Substitutions in a minibinder designed against IscX

The target was the Fe-S assembly protein IscX from Chloroflexota.

Target sequence: MVYTYRERLSGKLTLLSEHEPELYWDSTYAIVVSLMEHHPSRRPTDVGLAELAALIEALPGFQDDPAQATEQFLLDILTVWYEEAT

Starting binder sequence: SNQPIKVLQVLPKRIEMYRKRPGVSDADKEILADAIDLAEEFLASGAEEDTTAYVKAELEDLRARTSDPRVIKFINTALVLIEEIAEDVANQ

The predicted pose of the binder on its target:
Amino acid sequence: MVYTYRERLSGKLTLLSEHEPELYWDSTYAIVVSLMEHHPSRRPTDVGLAELAALIEALPGFQDDPAQATEQFLLDILTVWYEEAT
Amino acid sequence: SNQPIKVLQVLPKRIEMYRKRPGVSDADKEILADAIDLAEEFLASGAEEDTTAYVKAELEDLRARTSDPRVIKFINTALVLIEEIAEDVANQ
Repeated sequence: MVYTYRERLSGKLTLLSEHEPELYWDSTYAIVVSLMEHHPSRRPTDVGLAELAALIEALPGFQDDPAQATEQFLLDILTVWYEEAT
Repeated sequence: SNQPIKVLQVLPKRIEMYRKRPGVSDADKEILADAIDLAEEFLASGAEEDTTAYVKAELEDLRARTSDPRVIKFINTALVLIEEIAEDVANQ
């Protein structure tokens, strides 16, 4: 389930398409789904945390502040990606 | 690097969150508890060769005893991470 788009519009303009979720660093499952959709040949075993952050920041609908990425957010995302990719 | 170790350390938290959900059978709850214990034993061993082989065989046995696709995914994730860590240790 995607969180309601309107609850995350604290002064930000969004130009997301009808089916494009808004992504924040804590949108763990939605980020993993989008990573697998947009990077189907990538494996979690082949991605370091710096590259993972860059891939997430480039995802359609990513609306969070890149400076707010933390190792914990990235590890949670990577762990779920391992789960979904196996 | 130690990235796969950090992921394997996070995985028990993910497993426990699932284990607590309604609809997970008692048998699967026990399988998941055992899988957590095996992952922790592997980590504590520093990927020692005999422990690695033992943990992998036990996880494969656990996987064979469940039909829940999510439990199978958790066990497969543990096995992938254990293999990556063991390969990294072997290459030191």

All structures and changes in binding described here were computational predictions, not measurements.

The first variant changed binder arginine 70 to glutamate and leucine 81 to threonine, both in helix 4. Arg70 had formed salt bridges with target Glu83 and Glu84, and Leu81 had rested against target Tyr82. Set against the starting design, the variant was a much weaker predicted binder. Glu70 brought negative charge near target Glu84, although binder Lys73 now paired with that residue, and the smaller, more polar Thr81 still met Tyr82. Repulsion or poorer packing could have contributed.

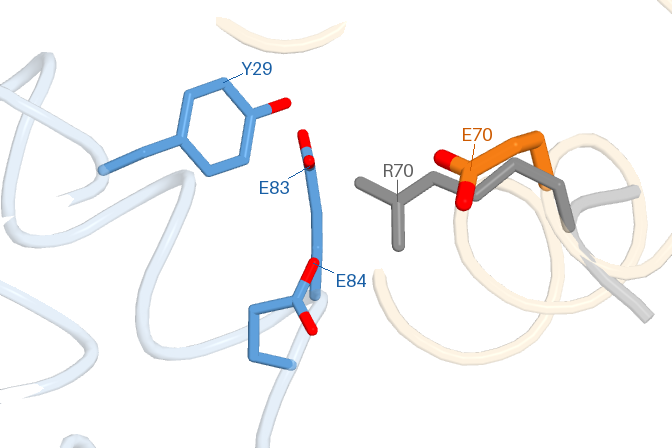
Arginine 70 to glutamate near target Tyr29, Glu83 and Glu84, with the old side chain gray, the new one orange and target residues blue. The close-ups each come from a single predicted structure, whose polar contacts are dashed; a bond that most other predictions lack is treated as absent in the text.

Binder phenylalanine 74, which lay against target Glu83 from helix 4, was changed to arginine. The substitution was predicted to be strongly destabilizing for binding. Arg74 only grazed Glu83, and binder Arg70 lost its salt bridges. Despite the nearby acid, the position apparently needed the ring's nonpolar surface more than a positive charge.

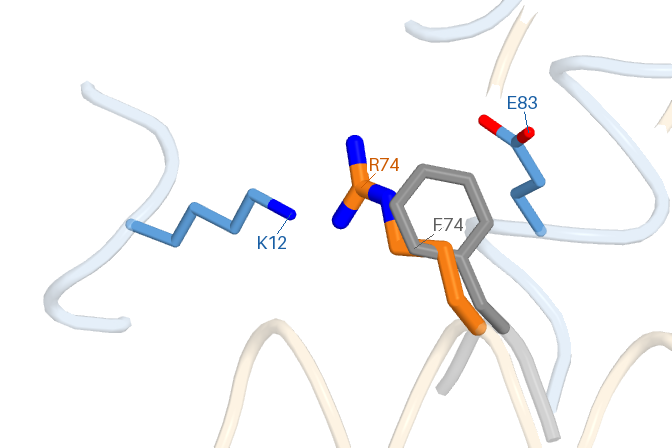
Phenylalanine 74 to arginine, with target Lys12 and Glu83.

Valine 71 to isoleucine altered a binder residue in helix 4 that had no persistent contact with the target. The substitution was essentially binding-neutral in the model. Ile71 also stayed clear of the target, so its extra methyl group probably mattered little. The starting design remained the running best.

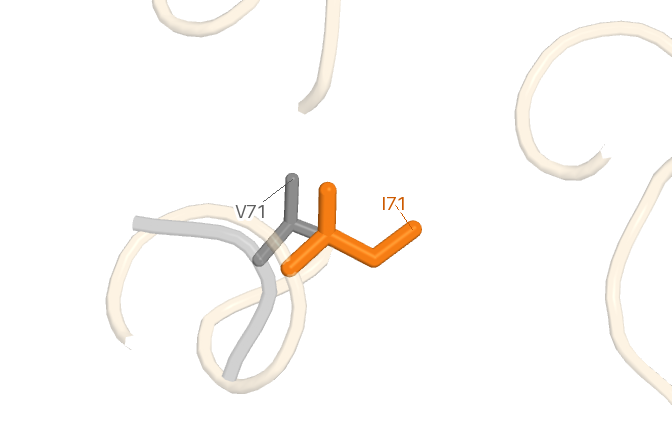
Valine 71 to isoleucine, with no target residue close enough to draw.

In binder helix 1, valine 7 was changed to isoleucine and leucine 11 to valine. Val7 had nestled against target Leu78, Thr79 and Tyr82, and Leu11 against target Glu83. Predicted affinity declined sharply. Ile7 kept the same partners, whereas Val11 lost Glu83 and only brushed Thr79. Loss of leucine's fit was a plausible cause, although crowding by Ile7 could not be excluded.

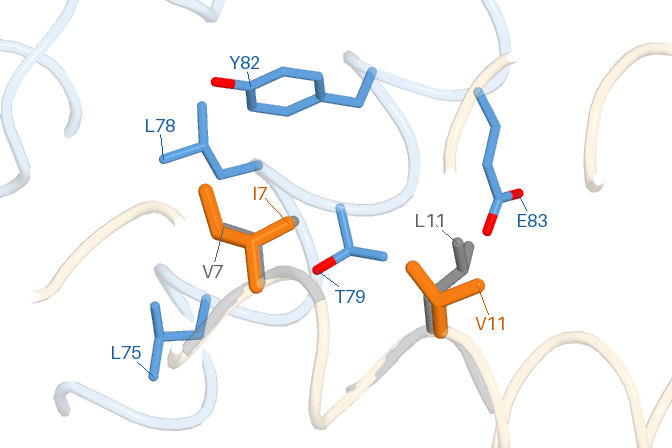
Valine 7 to isoleucine and leucine 11 to valine, with target Leu75, Leu78, Thr79, Tyr82 and Glu83.

Binder glutamate 84, in helix 4, was changed to aspartate. It had contacted target Thr45 and Tyr82 and formed a hydrogen bond with the tyrosine. Compared with the running best, this variant was expected to bind far more weakly. Asp84 scarcely reached either residue. Because the charge was conserved, the result suggested that glutamate's additional methylene was needed to position the carboxylate.

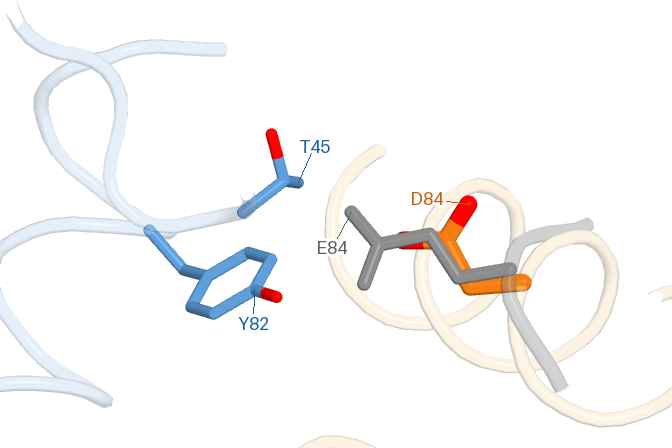
Glutamate 84 to aspartate, with target Thr45 and Tyr82.

Binder arginine 14 to methionine was combined with glutamate 84 to alanine. From helix 1, Arg14 had hydrogen-bonded to target Tyr29, lain against Val80 and formed a salt bridge with Glu83; binder Glu84 had engaged target Thr45 and Tyr82. The pair was severely destabilizing for predicted binding. The complex could not be modelled reliably, so no new contacts were assigned. Neither replacement could supply the original polar interactions, which probably explained the loss.

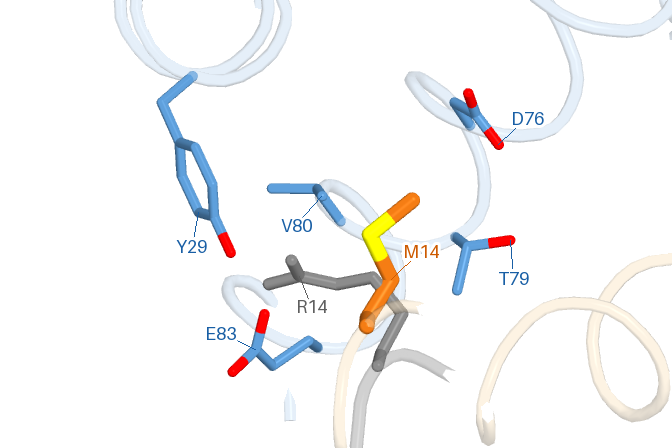
Arginine 14 to methionine, with target Tyr29, Asp76, Thr79, Val80 and Glu83.

The next variant changed binder leucine 11 to methionine and arginine 70 to glutamate. Both original residues had met target Glu83, and Arg70 had also paired with target Glu84. Together the substitutions were a large computed loss for binding. Met11 made only a glancing contact with target Thr79, which binder Val10 no longer engaged, and Glu70 sat near the like-charged Glu83. Disturbed helix 1 packing and repulsion were both possible causes.

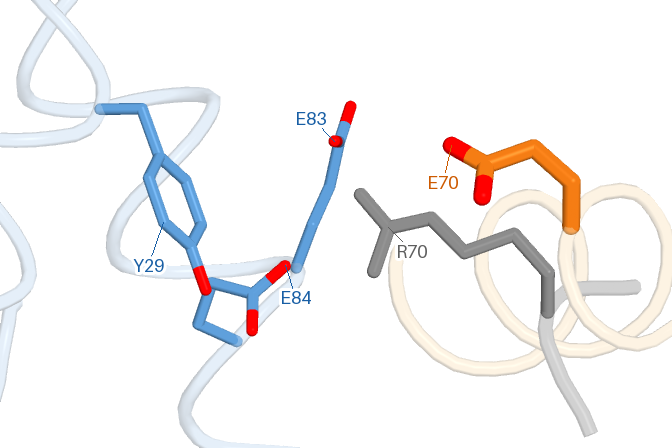
Arginine 70 to glutamate, with target Tyr29, Glu83 and Glu84.

Binder asparagine 76, a helix 4 residue in marginal contact with target Thr86, was changed to aspartate. Predicted affinity improved, and the variant became the running best. Asp76 remained peripheral, but binder Lys73 gained a hydrogen bond to the backbone of target Glu83, while binder Thr77 lost its bond to Thr86. Any benefit was therefore probably indirect.

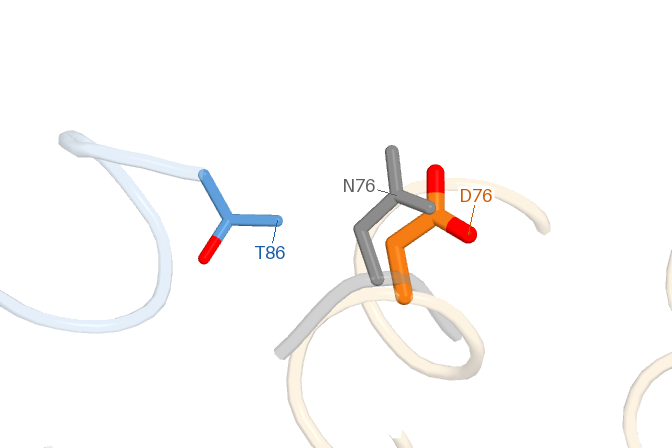
Asparagine 76 to aspartate, with target Thr86.

Proline 4 to lysine and lysine 13 to glycine were introduced together in binder helix 1, where neither original residue had a lasting target contact. Set against the running best, this variant was a stronger predicted binder, and both substitutions were carried forward. Lys4 lightly touched target Thr45 and Tyr82, and Gly13 had no partner. These contacts explained little, and neither substitution could be credited alone.

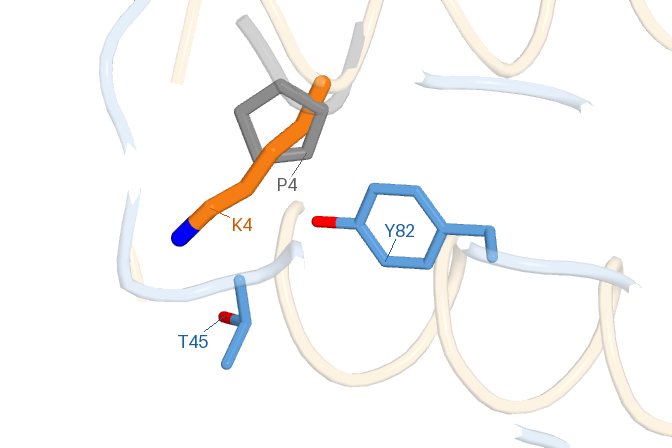
Proline 4 to lysine, with target Thr45 and Tyr82.

Binder proline 12, in helix 1, was changed to alanine, and binder glutamate 83, in helix 4, to aspartate. Neither had consistently touched the target. The pair was predicted to stabilize binding and joined the running best. The new residues also made no steady contact, but binder Glu84 gained packing against target Tyr82, while binder Arg14 lost its hydrogen bond to target Tyr29. Removing a proline may have regularized helix 1, although that substitution was not tested alone.

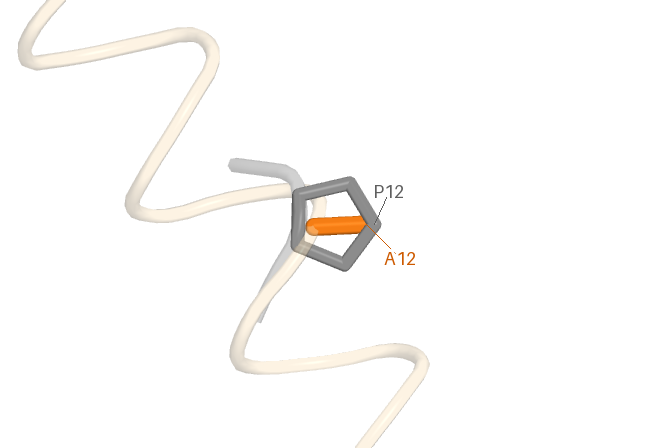
Proline 12 to alanine, with no target residue within drawing distance.

Binder aspartate 76, still at the fringe of target Thr86, was changed back to asparagine. The reversal was approximately neutral for predicted binding, and Asp76 was retained. Asn76 made the same faint contact. The earlier advantage of aspartate thus appeared to depend on the surrounding sequence.

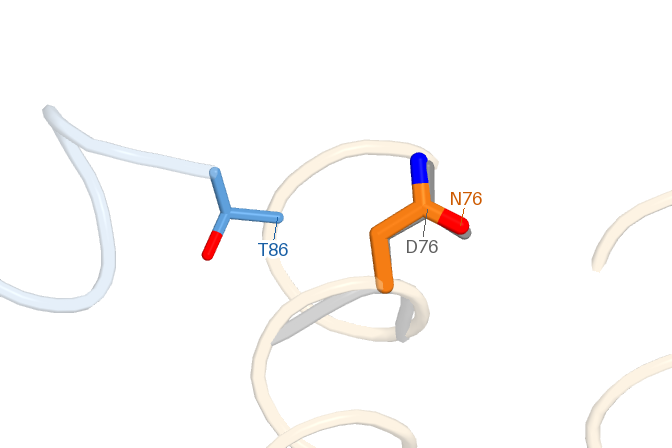
Aspartate 76 to asparagine, with target Thr86.

Binder glutamine 3 was changed to asparagine and lysine 73 to arginine. In helix 1, Gln3 had hydrogen-bonded to the backbone of target Val47 and Leu49 and lain against Gly48, Leu49 and Leu78. In helix 4, Lys73 had contacted target Glu83 and bonded to the backbone of Thr86. Computed affinity held roughly steady, and the variant was not adopted. Asn3 kept only the Leu49 contact, while Arg73 bonded to the Glu83 backbone and formed a salt bridge with target Glu84. The changes may have offset each other, or each may have mattered little.

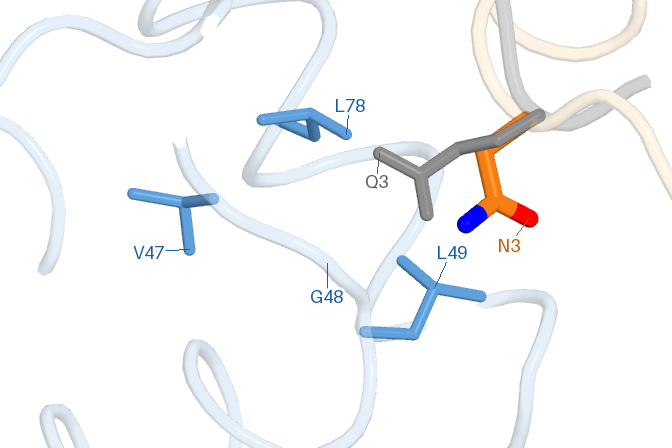
Glutamine 3 to asparagine, with target Val47, Gly48, Leu49 and Leu78.

Binder arginine 70 to glutamate was then examined alone. In the running best, Arg70 formed a salt bridge with target Glu83. The variant was a roughly equivalent predicted binder and was not kept. Glu70 had no stable target contact, while binder Lys73 paired with target Glu84 and binder Arg14 regained its bond to target Tyr29, possibly in compensation. This shifted suspicion for the earlier losses toward the accompanying substitutions at binder positions 81 and 11, although the background sequence had since changed.

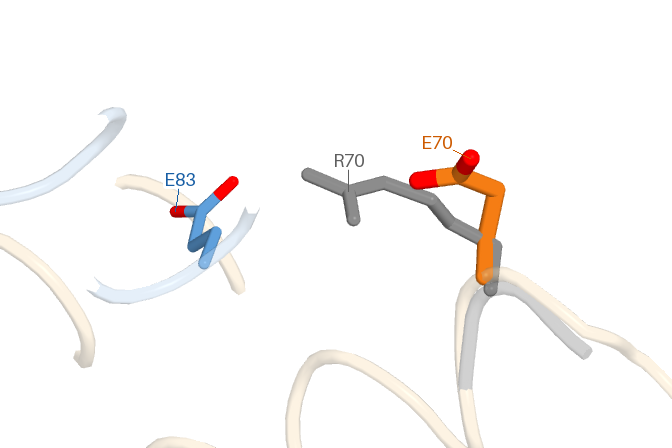
Arginine 70 to glutamate, with target Glu83.

Binder glutamine 3 to glycine was paired with leucine 11 to valine. Gln3 had bonded to the target backbone at Val47 and Leu49, and Leu11 now rested on target Thr79 and Glu83. The model found the pair highly destabilizing for binding. Gly3 and Val11 merely skimmed target Leu75 and Thr79, respectively, and binder Arg14 and Phe74 both lost packing against Glu83. Leu11 may have supported these neighbors, though the missing side chain at position 3 could also have contributed.

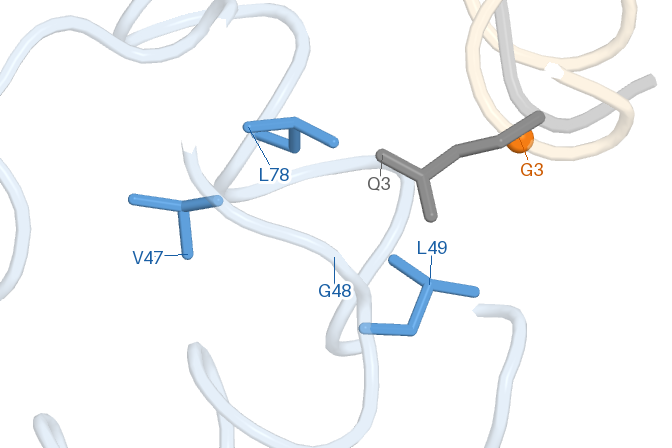
Glutamine 3 to glycine, with target Val47, Gly48, Leu49 and Leu78.

Binder valine 7 was changed to tryptophan and arginine 14 to histidine. Val7 had sat against target Leu78, Thr79 and Tyr82, and Arg14 had contacted target Val80 and paired with Glu83. The combination was a major predicted loss for binding. No dependable bound arrangement emerged. Tryptophan was probably too large for the valine site, and the shorter, mostly neutral histidine was unlikely to preserve the salt bridge.

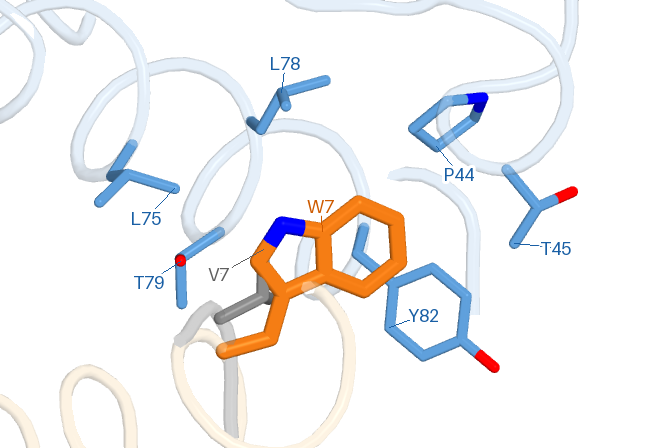
Valine 7 to tryptophan, with target Pro44, Thr45, Leu75, Leu78, Thr79 and Tyr82.

Glutamine 3 to tryptophan and valine 7 to histidine replaced binder residues that had shared target Leu78, with Gln3 also bonding to the target backbone and Val7 meeting Thr79 and Tyr82. Expected affinity fell steeply. The binder's placement was too uncertain to define contacts. Rings at positions one helical turn apart may have crowded the interface, and histidine would have brought polar atoms to a largely nonpolar site.

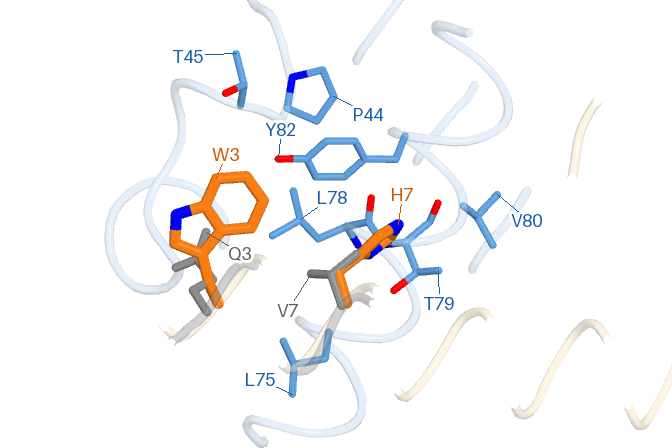
Glutamine 3 to tryptophan and valine 7 to histidine, overlaid on the earlier design's pose, with target Pro44, Thr45, Leu75, Leu78, Thr79, Val80 and Tyr82.

Binder valine 7 was changed to phenylalanine and arginine 14 to tyrosine, at the positions facing target Leu78, Thr79 and Tyr82, and target Val80 and Glu83, respectively. Relative to the running best, the variant was a far weaker predicted binder. Again the model did not settle on a complex. Excess bulk at position 7 and loss of charge at position 14 were both consistent with earlier variants, but could not be separated.

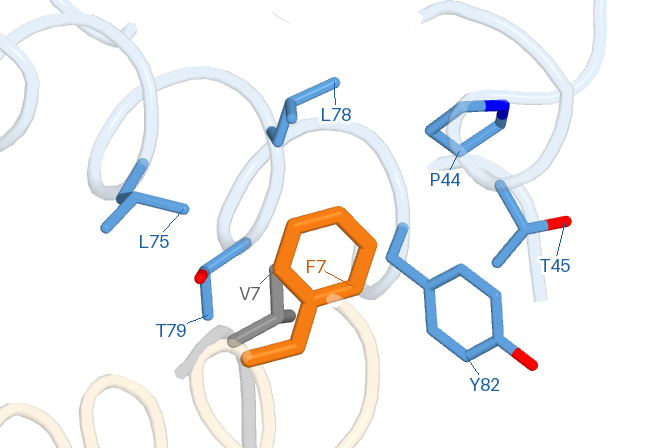
Valine 7 to phenylalanine, with target Pro44, Thr45, Leu75, Leu78, Thr79 and Tyr82.

Binder glutamine 3, with its hydrogen bonds to the backbone of target Val47 and Leu49, was changed to aspartate. The substitution was predicted to be about neutral for binding and was not carried forward. Like asparagine, aspartate retained only the contact with Leu49. The backbone hydrogen bonds therefore appeared dispensable in this design.

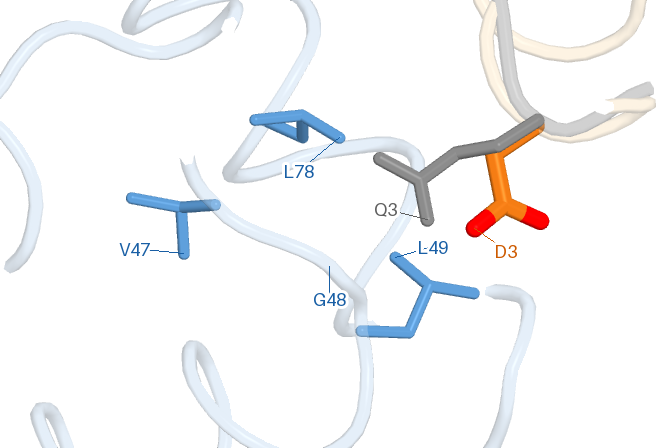
Glutamine 3 to aspartate, with target Val47, Gly48, Leu49 and Leu78.

Binder methionine 17, in helix 1, was changed to alanine, and arginine 21, in the following loop, to lysine. Neither had engaged the target steadily. The pair was close to binding-neutral in the prediction and was not adopted. The replacements likewise made no lasting contact, which probably explained the tolerance.

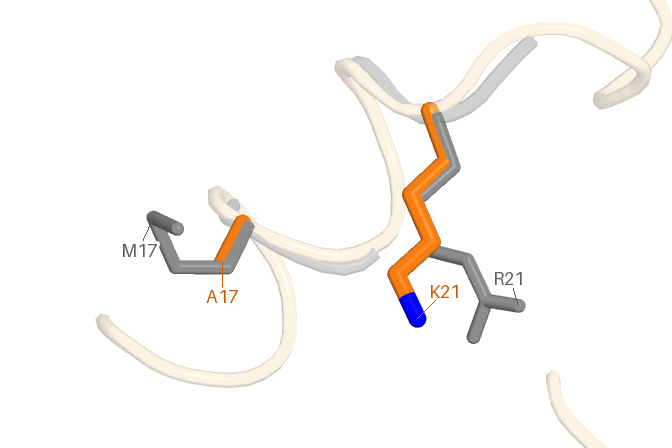
Methionine 17 to alanine and arginine 21 to lysine, with no target residue near enough to show.

The best design overall carried proline 4 to lysine, proline 12 to alanine, lysine 13 to glycine, asparagine 76 to aspartate and glutamate 83 to aspartate. It was predicted to bind far better than the starting design, with a confidently modelled interface.

Final binder sequence: SNQKIKVLQVLAGRIEMYRKRPGVSDADKEILADAIDLAEEFLASGAEEDTTAYVKAELEDLRARTSDPRVIKFIDTALVLIDEIAEDVANQ

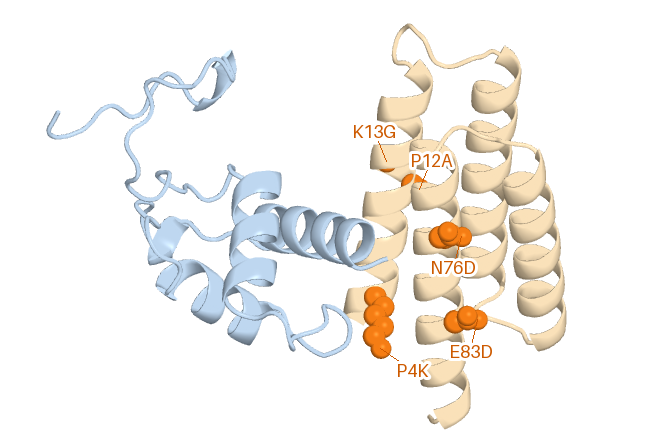
The final complex, with the target pale blue, the binder pale orange and side chains differing from the start shown as orange spheres.

Overall, the predictions favored a binder whose helices 1 and 4 fitted closely around target Leu78, Thr79, Tyr82 and Glu83. In helix 1, they favored a compact nonpolar valine at position 7, leucine at 11 against target Thr79 and Glu83, and a long, positive arginine at 14 paired with Glu83. These preferences, like that for leucine at 81 against target Tyr82, rested on combined substitutions. Single substitutions gave firmer support to helix 4, favoring phenylalanine over arginine at 74 and, at 84, a glutamate long enough to bond with target Thr45 and Tyr82. Binder Lys6, Val10, Thr77 and Val80 completed the interface but were not varied.

The predictions disfavored rings at binder position 7, replacement of Leu11, Arg14 or Phe74, and shortening of binder Glu84. Position 3 tolerated shorter polar residues, and position 70 tolerated charge reversal in the improved design. The predicted gains all came from substitutions at or beyond the edge of the interface, including those that removed the helix 1 prolines, with the central side chains left in place.